Client: The target is a gene transfer agent family protein, with this sequence: MRPARSFVWPAGEHDFCLGIGELRALEQRSDAGCFVILTRLLTSQWKIDDVLQPIRLGLIGGGMDEREAQRTIDRALEIASPYSLAVPAATILHSFLMWDEEADQPGELKAGTEKAARRSRTEKQDGPSST

The starting design is a 94-residue minibinder: SEGLTPEEQLEEMKRKVKSGEISKEELLEMIREAIKKELKRVDGMSEAEAEAYVQEFLPDDPASKERVRQALENMPDEMIDVTVEFVFKAMRAN

The two are predicted to dock like this:
């Protein structure tokens, strides 16, 4: 399980995590693969769920329950436009989509679950040194 | 150039895009290639399938390219950073 990451965004500072389950849920809600969703955000071709769902599911994966996550989204929309929220949406999605594969193995992971609240190091790919 | 770590190379690419040394037209072409590479690597698409997808999503006609290029010109620096990170990491992925 990937560690949560903290981000500052219009609704404050919160912990976010998009694990494999949250990424699959995002794909179902946006009806598109996660790289497509990121690309929509980066090229201003997004739909509303492409903006709001990475944030909401990220809050949930970071530990917030579903009702609180939705209230946090509602508060964010009182003070920021969906256009402004596209930045944190892209930041969160990109952070978890370009995960260094060293920590996960297939995701089949250990299911168990749950609380393995252990922090795994997220690392960008550090390929073989090419001195 | 060689001699920089990947993180230093990434930061240099970000600076070049923000300064205009890498134009937004060049960035758009890098985005197109990064998307195709990821579709082939992650989703198993053939080159023809990935190209067909990119043509539907980011059409190659001049008017469509100009519209996306203008969106890239108007993005805040933080979105440029995310975009460059996507491109950089996609181009380095195996």
């Amino acid at each position: 399980m990937r560690p949560a990451r903290s981000f500052v965004w219009p609704a404050g500072e919160h912990d976010f995590c998009l694990g494999i389950g949250e990424l699959r849920a995002l794909e179902q809600r946006s009806d598109a693969g996660c790289f497509v969703i990121l690309t929509r955000l980066l090229t201003s071709q997004w739909k509303i769920d492409d903006v709001l769902q990475p944030i909401r599911l990220g809050l949930i994966g970071g530990g917030m329950d579903e009702r609180e996550a939705q209230r946090t989204i509602d508060r964010a929309l009182e003070i920021a436009s969906p256009y402004s929220l596209a930045v944190p949406a892209a930041t969160i999605l990109h952070s978890f989509l370009m995960w260094d594969e060293e920590a996960d193995q297939p995701g089949e992971l250990k299911a168990g679950t749950e609380k393995a609240a252990r922090r795994s190091r997220t690392e960008k790919q550090d390929g073989p040194s090419s001195t | 150039s060689e001699g920089l770590t990947p993180e230093e190379q990434l930061e240099e690419m970000k600076r070049k895009v923000k300064s205009g040394e890498i134009s937004k037209e060049e960035l758009l072409e890098m985005i197109r290639e990064a998307i195709k590479k990821e579709l082939k690597r992650v989703d198993g698409m053939s080159e023809a399938e990935a190209e067909a997808y990119v043509q539907e999503f980011l059409p190659d006609d001049p008017a469509s390219k100009e519209r996306v290029r203008q969106a890239l010109e108007n993005m805040p620096d933080e979105m440029i950073d995310v975009t460059v990170e996507f491109v950089f990491k996609a181009m380095r992925a195996n």

How does it sit?

Consultant: All structures and outcomes here come from computational prediction, not measurement. The binder's fifth helix lays Glu78, Met79, Val82 and Phe86 across a largely hydrophobic, helical patch that includes target Phe35, Leu38, Leu42, Val87 and Ala90. Alongside, binder Ile35, Glu38, Tyr53 and Phe57 cover target Phe35, Val36, Thr39 and Arg40, while binder Leu58 and Val68 meet target Thr43.

Client: What does Phe86Arg do?

Consultant: Predicted affinity falls sharply. The phenylalanine in the fifth helix rests against target Phe35, Leu38 and Leu42, whereas the arginine mutant cannot be placed reliably. A charged side chain probably suits that greasy surface poorly.

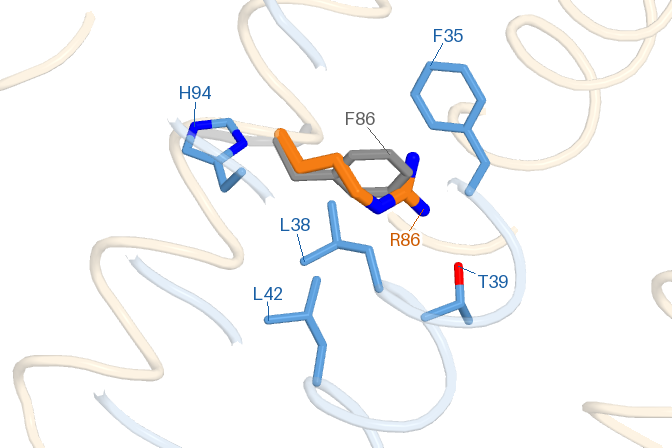
Phe86Arg laid onto the earlier pose, with the old side chain gray, the new one orange, and target Phe35, Leu38, Thr39, Leu42 and His94 blue. In every panel, a dashed line is a polar contact in that particular model; the text goes by what most predictions agree on, which may be fewer bonds.

Client: And Leu58Tyr?

Consultant: It is expected to hurt badly. Binder Leu58 reaches from a loop to target Thr43, and with tyrosine no dependable binding arrangement emerges. The larger, stiffer ring may not fit there.

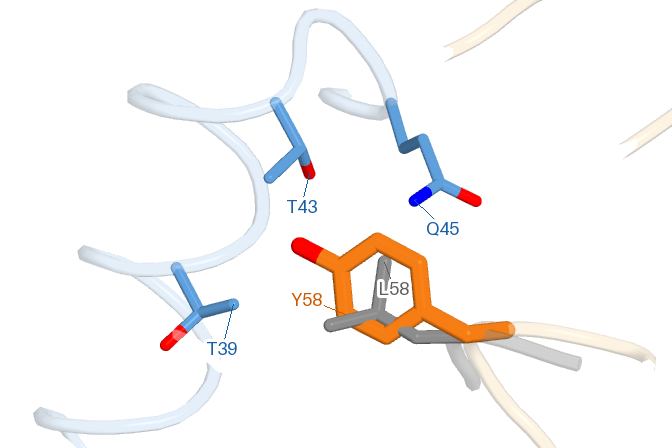
Leu58Tyr laid onto the earlier pose, near target Thr39, Thr43 and Gln45.

Client: What about Thr83Phe?

Consultant: The predicted effect is strongly negative. This fifth-helix threonine only grazes target Leu42, and the mutant's position on the target is uncertain. Light contact need not mean spare room, and the ring may crowd its neighbours.

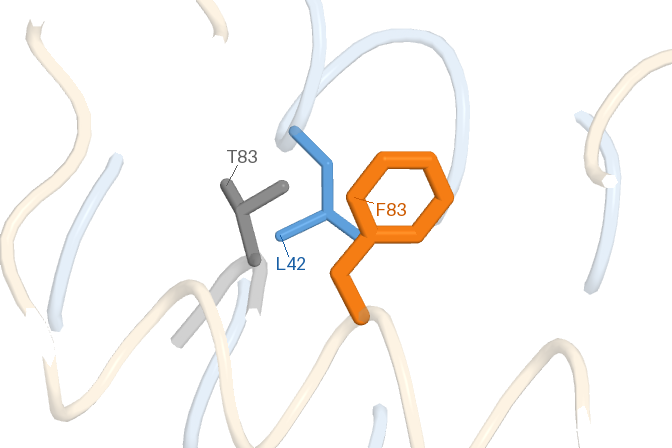
Thr83Phe beside target Leu42.

Client: How does Phe57Asn fare?

Consultant: Predicted affinity rises, and this mutant becomes the reference, the design against which later mutations are made and judged. The third-helix phenylalanine lies against target Thr39 and Arg40, while asparagine only brushes target Val36 and Gln45. Elsewhere, binder Tyr53 gains hydrogen bonds to target Thr39 and the target Phe35 backbone, and binder Leu72 meets target Thr43, though binder Val82 leaves target Thr91. Removing the ring may let its neighbours settle better.

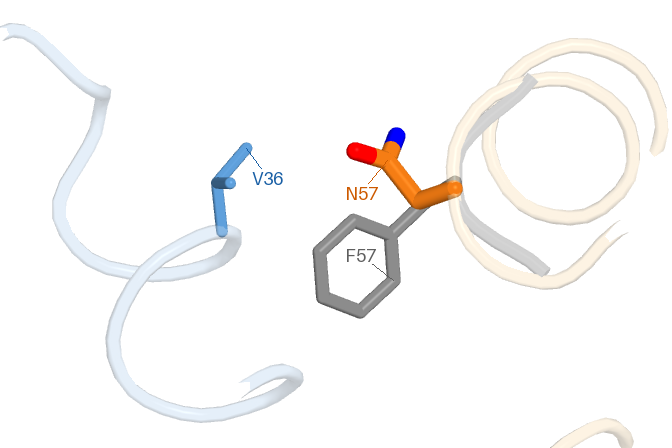
Phe57Asn near target Val36, with the old binder laid onto the new pose.

Client: What happens with Asn57Leu?

Consultant: The predicted effect is negative. Leucine presses on target Val36 and Thr39 where asparagine makes little contact, but the binder shifts. Despite gains at target Tyr83 and Thr91, it loses packing at target Phe35 and Met98, plus the bond from binder Tyr53 to the target backbone. That trade seems unfavourable, and asparagine stays.

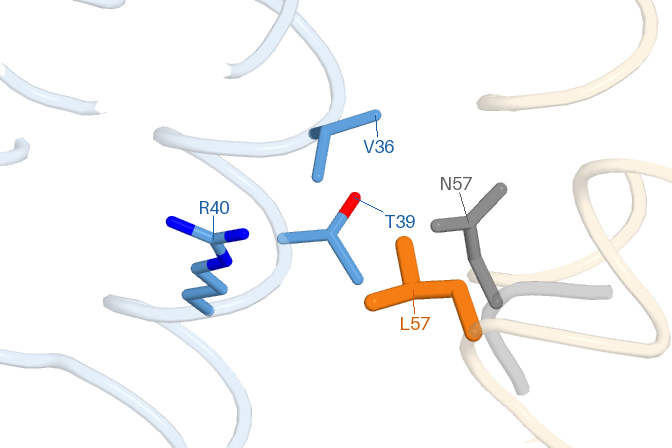
Asn57Leu with target Val36, Thr39 and Arg40.

Client: And Glu11Leu, in the first helix?

Consultant: Predicted affinity falls. Neither side chain keeps in contact with the target, and although the binder moves, the contacts do not explain the result.

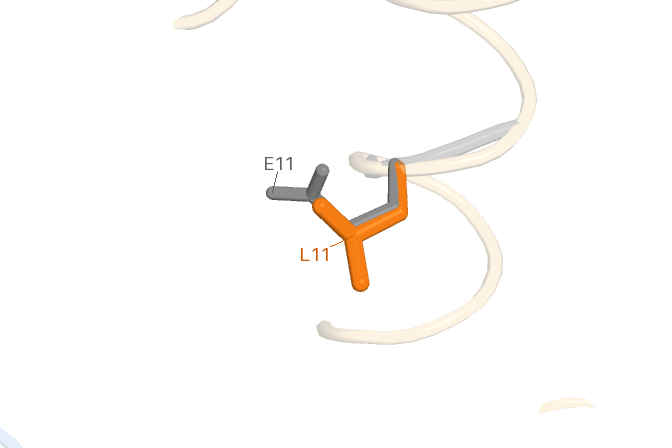
Glu11Leu, with the old binder laid onto the new pose and no target residue close enough to draw.

Client: What does Ile35Leu do?

Consultant: Predicted affinity rises sharply, making this the new reference. Isoleucine in the second helix contacts target Thr39 alone, while leucine also reaches target Phe35 and Val36. Moving the branch farther from the backbone plausibly improves the fit against that helix. The binder repositions, gaining backbone hydrogen bonds from its Asn57 and Asn74 to target Gln45 and Tyr83 respectively, and packing its Val82 against target Leu42. It gives up other contacts at target Phe35 and Met98.

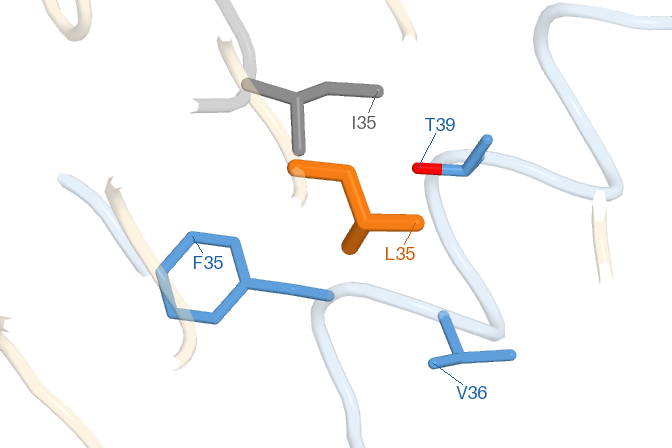
Ile35Leu with target Phe35, Val36 and Thr39.

Client: How about Leu10Arg together with Val82Glu?

Consultant: The pair is expected to hurt greatly. Binder position 10, in the first helix, has no lasting target contact either way. In the fifth helix, Val82 touches target Leu42, Ala90, Thr91 and His94, and glutamate keeps only the last two. The binder shifts and loses its bond to target Tyr83. Charge on a hydrophobic patch is a likely cause, but the two mutations' effects cannot be separated.

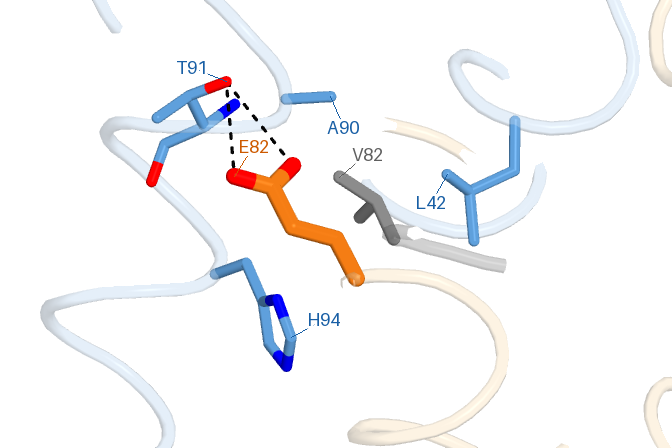
Val82Glu with target Leu42, Ala90, Thr91 and His94.

Client: And Ala71His?

Consultant: Predicted affinity falls steeply. The fourth-helix alanine skims target Thr43 and Ser44. Histidine packs against both and hydrogen-bonds to the target Leu42 backbone, yet the binder moves and its Asn74 loses the bond to target Tyr83. The added bulk may cost more than the new contacts return.

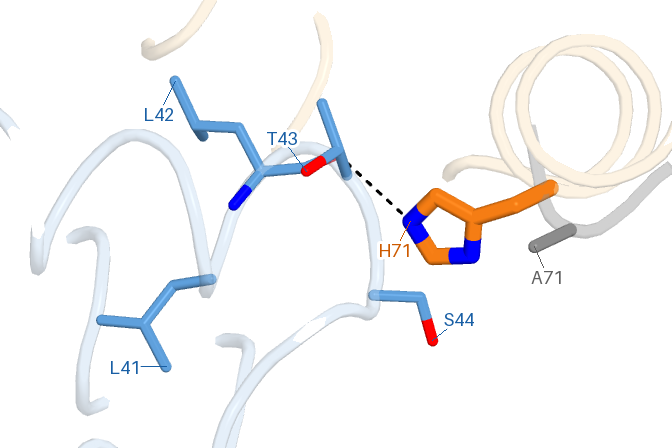
Ala71His beside target Leu41, Leu42, Thr43 and Ser44.

Client: What about Val82Phe?

Consultant: It has a large negative predicted effect. The ring keeps valine's contacts with target Leu42, Thr91 and His94 but not Ala90, and as the pose changes, binder Met79 comes away from target Ala86. Since phenylalanine is also hydrophobic, size or shape is the probable trouble.

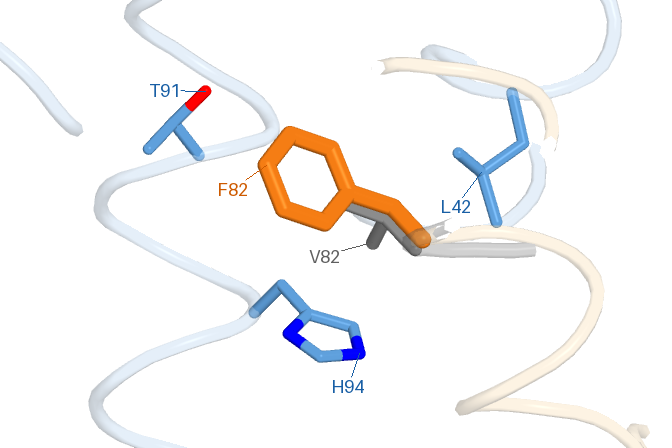
Val82Phe with target Leu42, Thr91 and His94, the old binder laid onto the new pose.

Client: How does Met75Gln fare?

Consultant: It is expected to help, and is carried into the reference. The loop methionine lightly touches target Leu42 and Tyr83. With a shift in pose, glutamine hydrogen-bonds to the backbone of target Leu41 and Leu42, and to target Ser44. Its amide can both donate and accept hydrogen bonds, which likely suits the polar groups exposed where this target helix ends.

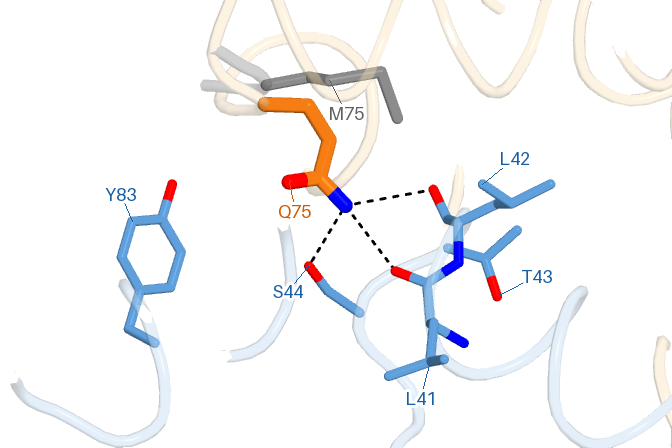
Met75Gln with target Leu41, Leu42, Thr43, Ser44 and Tyr83.

Client: And Tyr53Thr with Lys89Tyr?

Consultant: The predicted effect is positive, so both join the reference. Binder position 53, in the third helix, only grazes target Val36 before and after. In the fifth helix, Lys89 contacts target Met98, bonds to its backbone and forms a salt bridge with target Glu101, while tyrosine keeps just the Met98 packing. The contacts do not account for the gain, and neither mutation can be credited alone.

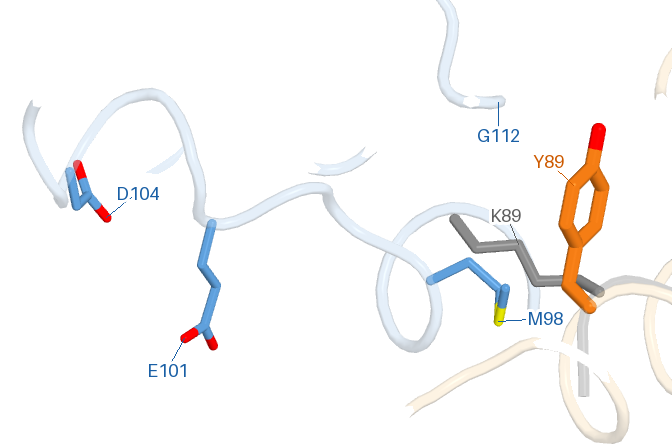
Lys89Tyr with target Met98, Glu101, Asp104 and Gly112.

Client: What do Thr83Ile and Asn94Gln do together?

Consultant: Predicted affinity is about unchanged, and the reference stands. Binder Thr83 by now rests against target Leu42, as does isoleucine, while the binder's terminal residue has no steady target contact in either form. Binder Asn57 picks up target Val36. Isoleucine, branched like threonine, may simply fill the same role.

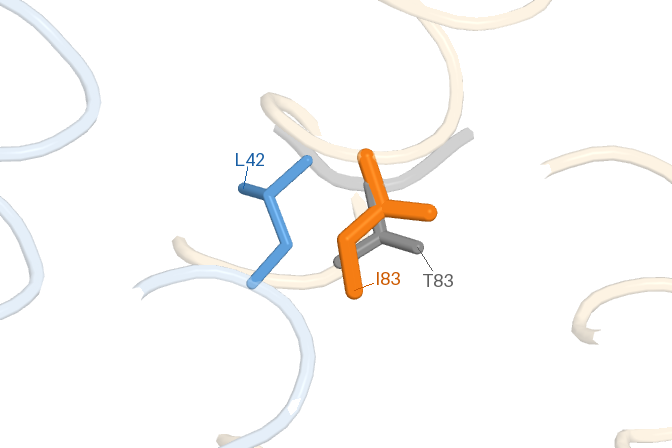
Thr83Ile beside target Leu42.

Client: What about Asn57His?

Consultant: The predicted effect is roughly neutral, so asparagine remains. Histidine leans on target Val36 but lacks the backbone hydrogen bond to target Gln45, perhaps an even exchange.

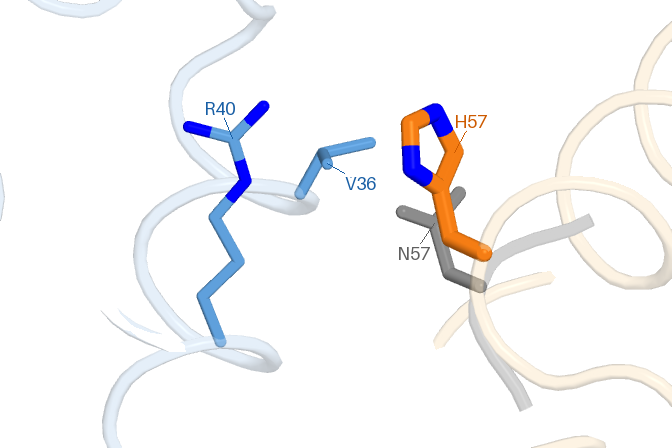
Asn57His near target Val36 and Arg40.

Client: And Ala71Ser?

Consultant: It is expected neither to help nor to hurt, and is not kept. Serine replaces alanine's faint contacts with a hydrogen bond to the target Thr43 backbone. It appears small enough to fit, but the bond may only repay the cost of taking its hydroxyl out of water.

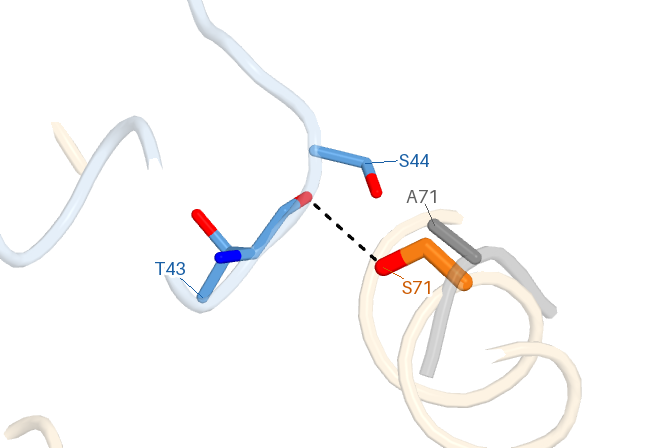
Ala71Ser beside target Thr43 and Ser44.

Client: How does Leu35Tyr with Val68His fare?

Consultant: Predicted affinity falls a long way. Like leucine, tyrosine contacts target Phe35, Val36 and Thr39. In the fourth helix, histidine meets target Gln45 instead of valine's partner Thr43, and binder Tyr89 loses target Met98. Either larger side chain could disturb the fit, so the blame cannot be assigned.

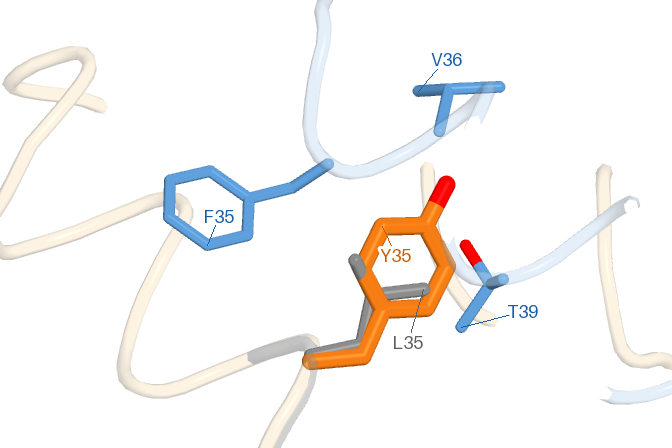
Leu35Tyr with target Phe35, Val36 and Thr39, the old binder laid onto the new pose.

Client: What does Asn57Val do?

Consultant: Predicted affinity holds about level, leaving the reference as it is. Valine retains the backbone bond to target Gln45 and adds packing against target Val36 and Thr39. Extra side-chain contact seems to buy little here.

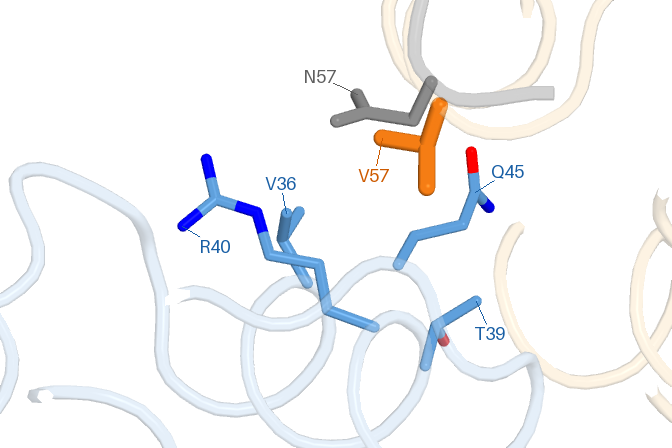
Asn57Val with target Val36, Thr39, Arg40 and Gln45.

Client: And Leu72Phe?

Consultant: There is little predicted effect, and leucine stays. This fourth-helix residue goes from skimming target Leu42 and Thr43 to resting against Thr43. The binder shifts, bringing its Asn57 onto target Val36 and its Phe86 onto target Thr39, which binder Leu58 leaves. The changes may cancel out.

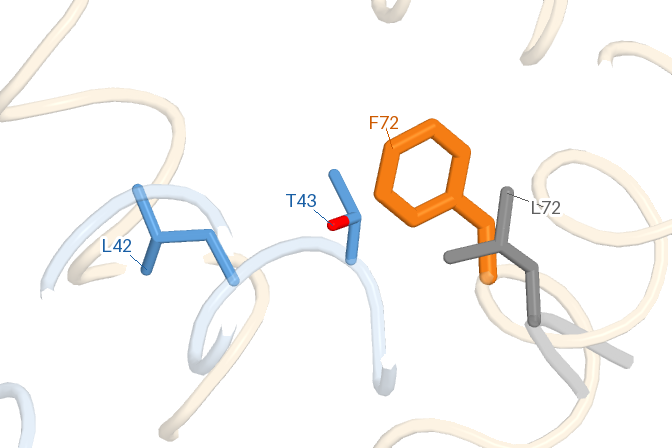
Leu72Phe beside target Leu42 and Thr43.

Client: Which design comes out best overall?

Consultant: The one carrying Ile35Leu, Tyr53Thr, Phe57Asn, Met75Gln and Lys89Tyr. Its predicted affinity is far above the starting design's, and its interface is modelled with confidence. Its sequence is: SEGLTPEEQLEEMKRKVKSGEISKEELLEMIREALKKELKRVDGMSEAEAEATVQENLPDDPASKERVRQALENQPDEMIDVTVEFVFYAMRAN

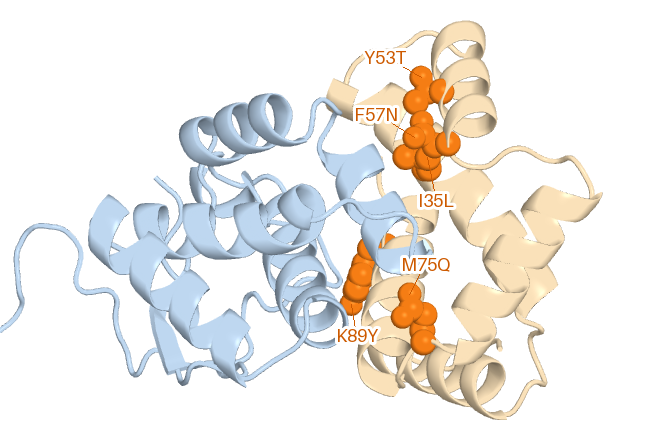
The whole final complex, with the target pale blue, the binder pale orange and the side chains that differ from the start as orange spheres.

Client: So what does this target want from a binder?

Consultant: The predictions favour closely fitted hydrophobic side chains over its helices. Binder Leu35 covers target Phe35, Val36 and Thr39, while binder Met79, Val82, Thr83 and Phe86 surround target Leu42, and binder Leu58 and Val68 hold target Thr43. Binder Tyr89 reaches target Met98, though its predicted benefit is seen only together with Thr53.

Where the target helix runs into the loop at Ser44 and Gln45, they favour hydrogen bonds, notably from glutamine at binder position 75. Binder position 57 does better with asparagine than with phenylalanine or leucine, and tolerates histidine or valine. Position 71 on the binder suits a small residue, alanine or serine.

They argue against arginine at binder position 86, possibly against charge at 82, and against bulky rings at 58, 71, 82 and 83. Added contact alone does not reliably raise predicted affinity, so each side chain is best judged by how the whole binder sits with it.